Designing a minibinder against an LTD domain-containing protein from Phycisphaerae

Target sequence: MKIVVTLATLLLLTACQNPSGNPELASAPYPMDLHVSNSVPIQVIRDGEFVKIVNSTADDYKNATLWVNQRFSGKLTPLLAGDTMRLNLWILRDSFGEQFNAGGIWRTDEPTELVIAELQIAEDVPLVGLVVIGQQD

Starting binder sequence: SLAEIFKEYYEEVQKSSPELQADIILSAAQYDPEIRYRLRKIYKSEKSLDKLIEEFKKVVEELEQ

This is the structural model for those sequences.
């Protein structure tokens, strides 16, 4: 009951979070009310179990969370204007710790299709839609 | 409220392509562990998007009552 039990529960949830960045954002529910249908010129290019993220905008994204399929998330390293970064899709998790199935040579079932990608730059700011370019395998 | 959240997700499911619908439904389930168990169990055992959508619709209707 007491405060001690509540604190222990919160610590356990934190300990089970995605290790790739700020676990609070990785464990948060997808913010459906922040979803918008437009996009910016940031390309997400599927390459097997990885993606390349190409920032063709003039803006820097230093504290962003990547959302995939309105379910999975992970913290990005800074993505400066004009930069390209590479991300292992296996690091993406939903709030229950289930991973995006990135596939690859170690896969046990069919890889999850990357359909939609978005960036969350702040808690109450509309998401930034990205341009998904996938392989057709 | 949970009912309002699930209604919003259901509306998004109706607008989405089949490739995205399962992930949206399972994303909504993150708000309630028992609903998540119910929906995930159906999806794994039936391996059918249609059955998952059907069950999700029932959940939404139950929450609105």
């Amino acid at each position: 009951m007491k405060i001690v039990v509540t604190l222990a529960t919160l610590l356990l949830l934190t300990a089970c979070q995605n290790p790739s960045g700020n676990p609070e954002l990785a464990s948060a529910p997808y913010p459906m009310d922040l979803h918008v249908s437009n996009s910016v010129p940031i390309q997400v290019i599927r390459d097997g179990e990885f993606v390349k993220i190409v920032n063709s905008t003039a803006d820097d994204y230093k504290n962003a969370t990547l959302w995939v399929n309105q379910r999975f998330s992970g913290k990005l390293t800074p993505l400066l204007a004009g930069d390209t970064m590479r991300l292992n899709l296996w690091i993406l998790r939903d709030s229950f710790g289930e991973q995006f199935n990135a596939g690859g040579i170690w896969r046990t079932d069919e890889p999850t299709e990357l359909v939609i990608a978005e960036l969350q730059i702040a808690e109450d700011v509309p998401l930034v839609g990205l341009v998904v370019i996938g392989q057709q395998d | 409220s949970l009912a309002e959240i699930f209604k919003e997700y259901y509306e998004e499911v109706q607008k989405s392509s089949p490739e995205l619908q399962a992930d949206i439904i399972l994303s909504a389930a993150q708000y309630d562990p028992e609903i998540r168990y119910r929906l995930r169990k159906i999806y794994k055992s039936e391996k059918s998007l249609d059955k998952l959508i059907e069950e999700f619709k029932k959940v939404v209707e139950e929450l609105e009552q």

All structures and binding effects described here are inferred by computation rather than observed in experiments.

Round 1. Introduced into the starting design, S27D and Q30F produce a large loss in predicted binding. In helix 2 of the binder, S27 hydrogen-bonds to the backbone of target Q70 and packs against target R71, while Q30 rests on target P29 and hydrogen-bonds to target S95. The variant has no reliable pose, so its new contacts are unknown. Aspartate cannot donate a hydrogen bond as serine can, and phenylalanine has no polar group to offer S95, so either change could be responsible. The starting design remains the current lead.

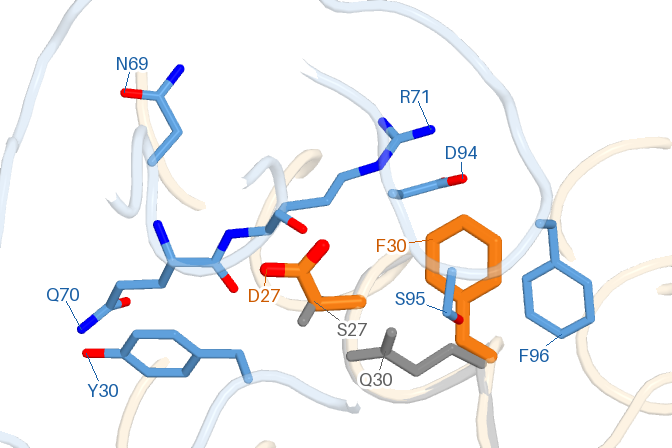
Q30F and S27D overlaid on the earlier pose near target Q70, R71 and S95, with old side chains gray, new ones orange and target residues blue. Each close-up shows one of several predicted models, with close polar atoms joined by dashes; the text counts only contacts that most of the models share.

Round 2. Y9L, I24Q and A29N: a much worse binder, by prediction. In the lead, Y9 of helix 1 lies against target M32 and hydrogen-bonds to the backbone of target Y30. In helix 2, I24 packs against target Q70, and A29 only grazes target F96. The variant cannot be placed with confidence. Losing the aromatic ring at 9 or the nonpolar side chain at 24 may weaken the packing, but the effects cannot be separated.

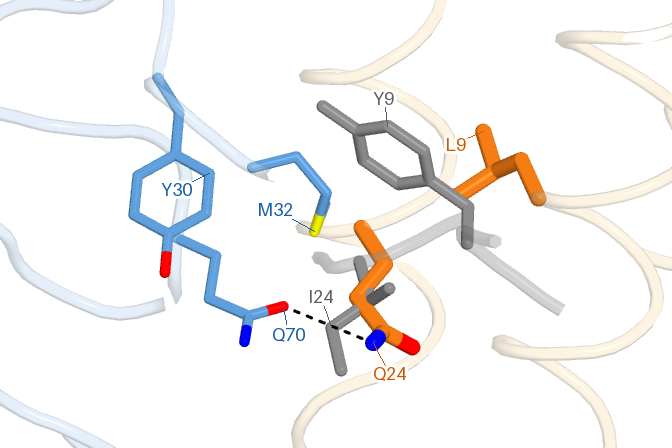
I24Q and Y9L beside target Y30, M32 and Q70.

Round 3. The variant with D23K, S27L and R36M is predicted to bind the target far worse. Binder D23, in helix 2, hydrogen-bonds to target N69 and forms a salt bridge with target R71. Binder R36, in helix 3, pairs with target E98 and leans on F96. No dependable pose emerges. Lysine at 23 would put a positive charge beside R71, leucine at 27 cannot make the serine's hydrogen bond, and methionine at 36 cannot form a salt bridge.

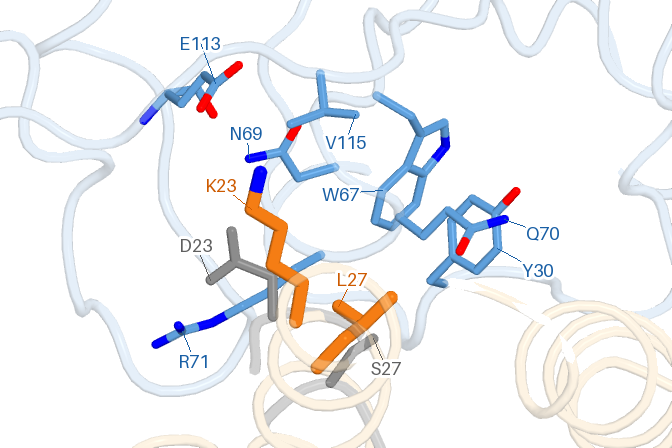
D23K and S27L overlaid on the earlier pose near target N69, Q70 and R71.

Round 4. With E12F, Y31E and R36G, the modelled grip on the target is looser than the lead's. Binder E12, in helix 1, packs against target M32 and hydrogen-bonds to Q70, and binder Y31, in helix 2, covers target P29. The variant's position is uncertain, so any explanation is tentative. Phenylalanine gives up the polar contact at 12, and glutamate brings a charge to a nonpolar proline ring. Glycine removes the side chain at 36 and also tends to destabilize helices.

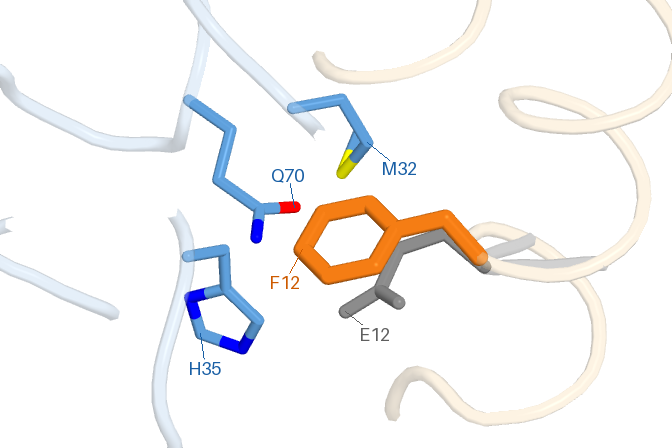
E12F beside target M32, H35 and Q70.

Round 5. For E12S with S27Y, predicted affinity shows a steep decline from the current lead. Again there is no trustworthy pose. Serine at 12 may be too short to reach target M32 and Q70, while tyrosine at 27 may be too bulky to sit against the Q70 backbone. Aspartate, leucine and tyrosine at 27 have all appeared in much weaker predictions, which suggests a need for a small side chain, though none was tested alone.

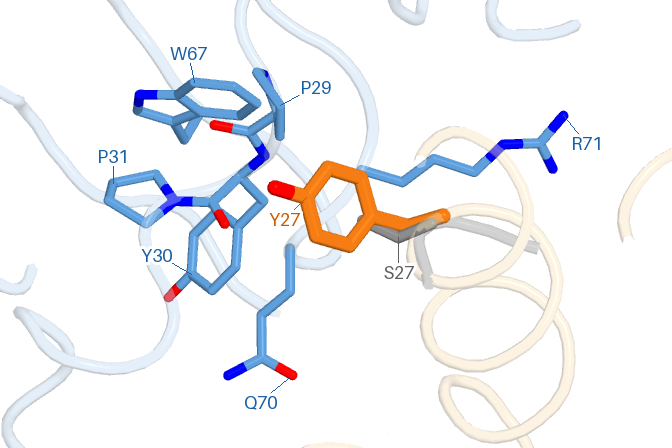
S27Y overlaid on the earlier pose near target Y30, Q70 and R71.

Round 6. Introduced into the current lead, E19R and R36Y produce a large gain in predicted binding. Binder E19, in the loop between helices 1 and 2, sits close to the like charge of target E113. Arginine turns that repulsion into a salt bridge and also packs against target V115. At 36, tyrosine gives up the salt bridge to target E98 but stays against F96 and adds hydrogen bonds to target R71 and D94. Both changes make chemical sense, and either or both may supply the gain. They are carried forward in the new lead.

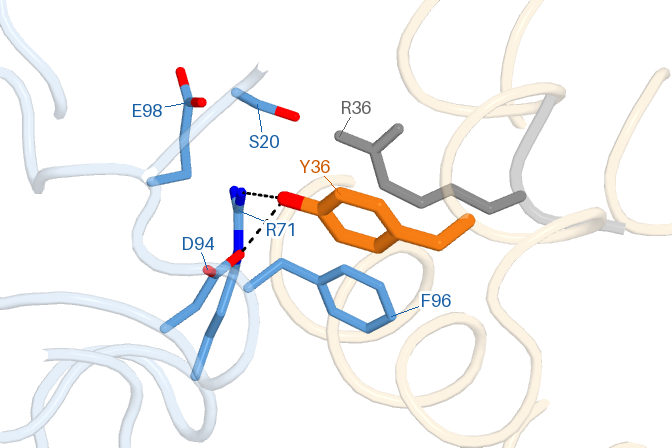
R36Y among target R71, D94, F96 and E98.

Round 7. R19K, Y36I and Y37S: a far weaker binder in the model. Binder K19 forms salt bridges with target E113 and D137 but loses the packing on V115. I36 still touches target F96, without the tyrosine's hydrogen bonds. Binder Y37, in helix 3, packs against target P19 and F96, whereas serine hardly reaches F96. Binder P33 also leaves F96, although R40 moves onto it and K44 pairs with target E98. Since the charge at 19 is preserved, the lost packing and hydrogen bonds are the likelier causes.

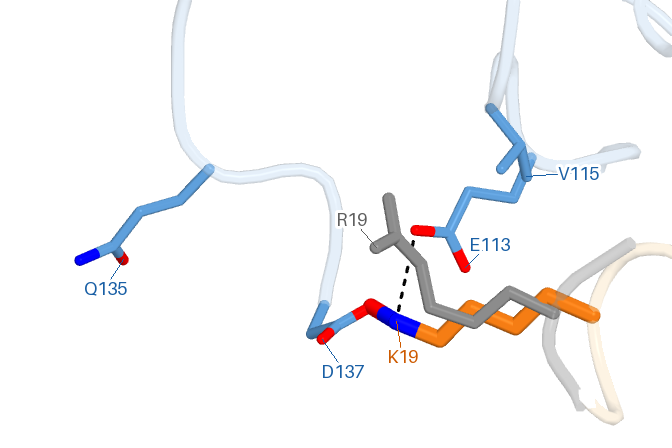
R19K near target E113, V115 and D137.

Round 8. The variant with E12N, R19E and Y37A is expected to bind the target worse. Binder N12 packs against target M32 just as the glutamate does in this lead. E19 brings back the repulsion with target E113, and A37 has no lasting contact with the target. New contacts appear elsewhere, including binder D23 with target F72 and binder K44 with target E98, but they apparently do not make up for the losses at 19 and 37.

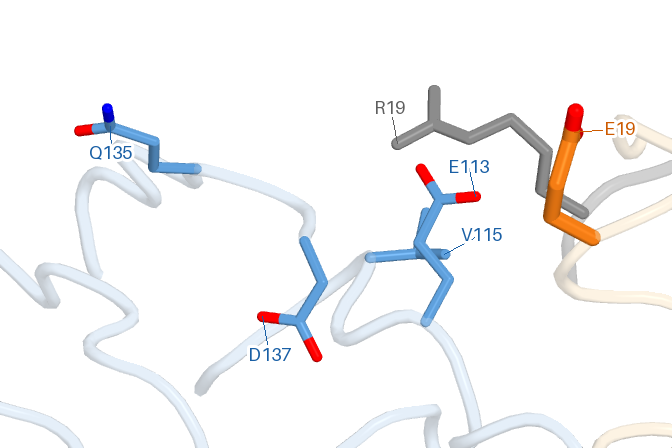
R19E near target E113, V115 and D137.

Round 9. With L20I and R40K, the computed grip is looser than before. In the binder's loop, isoleucine at 20 touches the same target residues as leucine: N69, V115 and I116. In helix 3, lysine at 40 keeps the arginine's salt bridge to target E98 but also comes near the positive charge of target R71. That repulsion, or a poorer fit of the β-branched isoleucine, may explain the result. Even conservative changes can carry a predicted cost.

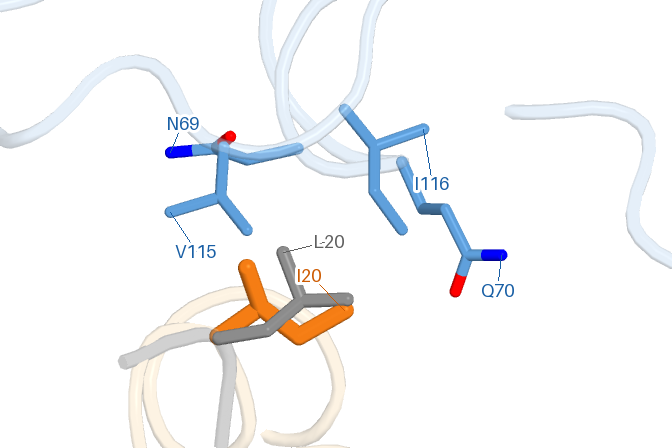
L20I against target N69, V115 and I116.

Round 10. For E8M, Y9F and Y31N, predicted affinity shows an improvement over the current lead. Binder E8, in helix 1, has no stable contact in that lead, whereas methionine packs against target M32 and D33. F9 loses the hydrogen bond to the backbone of target Y30, but packs against that residue as well as M32. N31 stays against target P29, as the tyrosine did. Broader nonpolar contact around M32 is a plausible source of the gain, though no change is isolated. All three are carried forward.

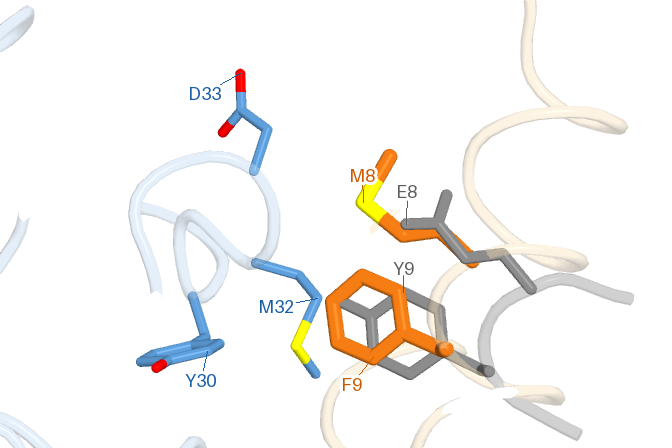
Y9F and E8M beside target Y30, M32 and D33.

Round 11. Introduced into the new lead, F9L, R19K and L26R produce a large loss in modelled binding. In this lead, binder R19 bridges to both target E113 and D137, and L26 of helix 2 packs against target R71. The variant finds no convincing pose. Arginine at 26 would confront R71 with a like charge, leucine at 9 offers less surface to target Y30 and M32, and lysine at 19 may lose V115 as it did in round 7.

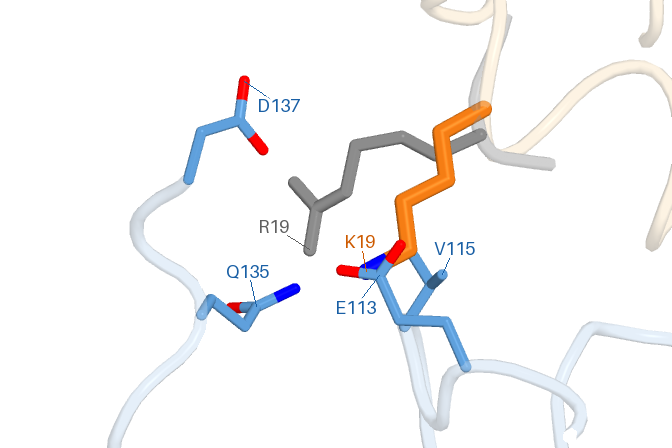
R19K overlaid on the earlier pose near target E113, V115 and D137.

Round 12. E12K, R19E and Y36R: a much poorer binder, as computed. Binder K12 still packs against target M32, so the contacts reveal little about that change. E19 trades the salt bridges to target E113 and D137 for repulsion from E113. R36 touches target F96 but lacks the hydrogen bond to D94, and binder P33 loses its contact with F96. This variant undoes both changes of round 6, and its outcome is consistent with their value as a pair.

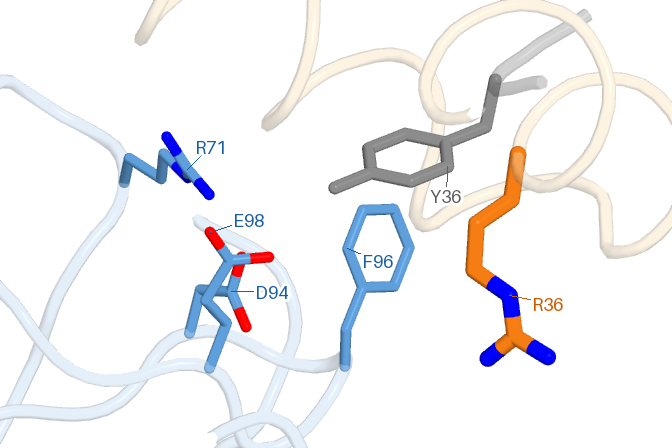
Y36R among target R71, D94, F96 and E98.

Round 13. The variant with Y36R and Y37R is predicted to bind the target far worse. Both tyrosines of the lead pack against target F96, and Y36 also hydrogen-bonds to D94. No reliable pose is found for the arginines. Replacing neighboring rings with flexible, charged side chains probably leaves the nonpolar F96 poorly covered.

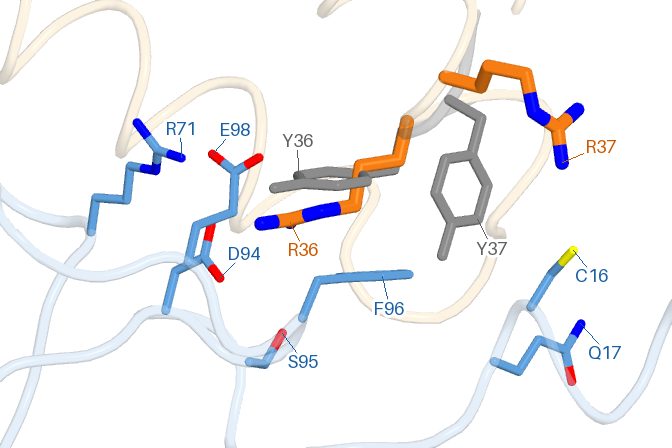
Y36R and Y37R overlaid on the earlier pose near target D94, F96 and E98.

Round 14. With F9Y and Y36K, the expected grip is much looser than the lead's. Binder Y9 regains its hydrogen bond to the backbone of target Y30 but no longer packs against that residue. K36 stays on target F96 without bonding to D94, and binder P33 again slips off F96. Tyrosine at 9 was present in the much improved design of round 6, so suspicion falls more on position 36, although both changes may contribute.

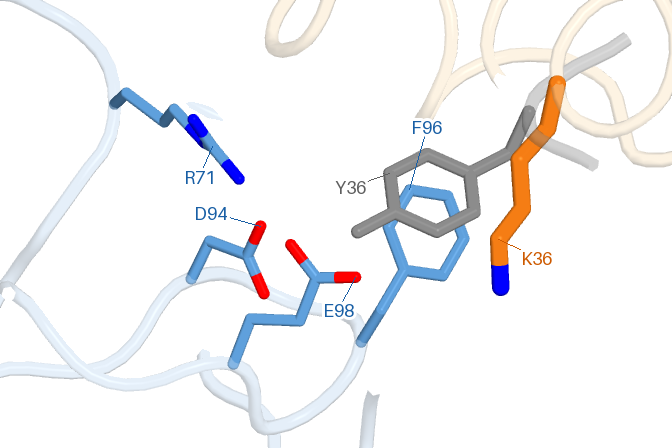
Y36K among target R71, D94, F96 and E98.

Round 15. For R19I, L26R and R40A, computed affinity falls far below that of the current lead. The variant has no well-defined pose. Isoleucine at 19 cannot form salt bridges with target E113 and D137, and alanine at 40 cannot pair with target E98. Arginine at 26 would again face target R71. Each change worsens the apparent charge match, and their shares of the loss are unknown.

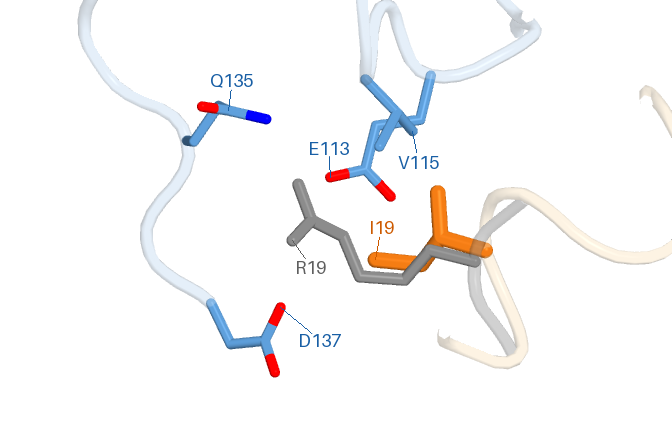
R19I overlaid on the earlier pose near target E113, V115 and D137.

Round 16. Introduced into the current lead, F9L, L26E and Y37Q produce a large loss in predicted binding. Glutamate at 26 might in principle pair with target R71, but there is no dependable pose to show it. Variants with either charge at 26 have now fared poorly, so the nonpolar packing of leucine may matter more than charge. The other changes remove the rings that meet target Y30, M32 and F96, and could equally explain the result.

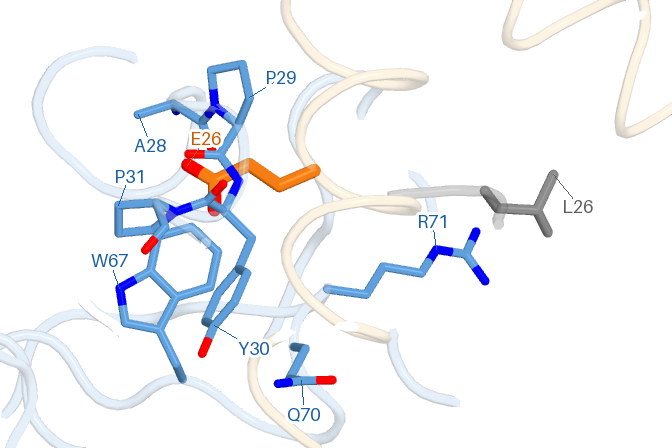
L26E overlaid on the earlier pose near target Y30, Q70 and R71.

Round 17. E12R and Y37F: a worse binder, according to the prediction. Binder R12 remains against target M32, and F37 keeps F96 while also reaching target N18 and P19. Binder Q30 gains a hydrogen bond to the backbone of target Y30, and binder R40 gains one to target S20. However, binder M8 loses target D33, and F9 loses target Y30. Arginine may disturb the packing of helix 1, but the contacts do not clearly explain the net loss.

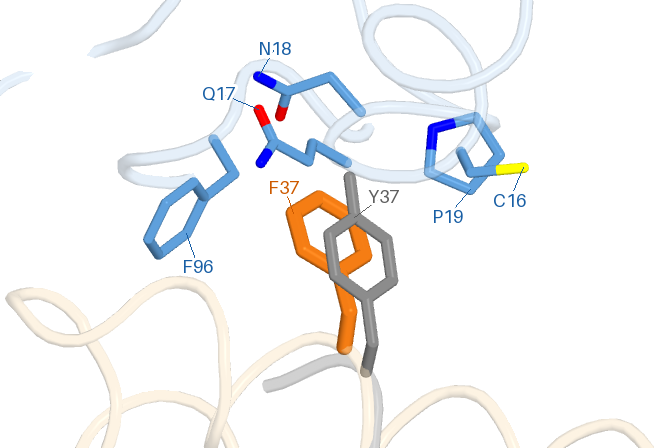
Y37F beside target N18, P19 and F96.

The best design overall is the lead from round 10, which carries E8M, Y9F, E19R, Y31N and R36Y. It is predicted to bind far better than the starting design, and its interface is modelled with confidence.

Final binder sequence: SLAEIFKMFYEEVQKSSPRLQADIILSAAQNDPEIYYRLRKIYKSEKSLDKLIEEFKKVVEELEQ

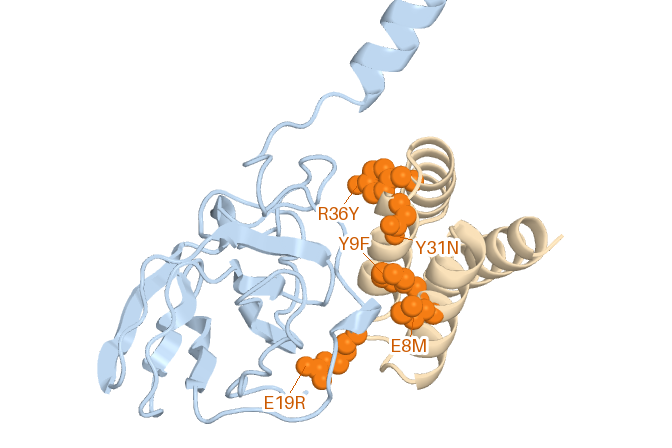
The final complex, with the target pale blue, the binder pale orange and the side chains that differ from the start as orange spheres.

What does this target want from a binder? Because every round combines changes, the preferences at single positions are inferences. In helix 1, the predictions favor methionine at 8 and an aromatic ring at 9, with phenylalanine in the best design, to cover target Y30, M32 and D33. Glutamate is retained at 12. In the loop, they favor arginine at 19, facing the acidic E113 and D137, and leucine at 20 against V115 and I116.

Along helix 2, the favored design meets target N69, Q70 and R71 with an acidic D23, a nonpolar L26 and a small, hydrogen-bonding S27. Its Q30 bonds to target S95, and N31 suffices against target P29. In helix 3, the predictions favor P33, Y36 and Y37 around target F96, with Y36 also bonding to D94, and arginine at 40 paired with target E98.

The predictions argue against a negative charge at 19, a positive charge at 23 or 40 where it comes close to target R71, either charge at 26, and larger side chains at 27. They also disfavor giving up the rings at 9, 36 and 37.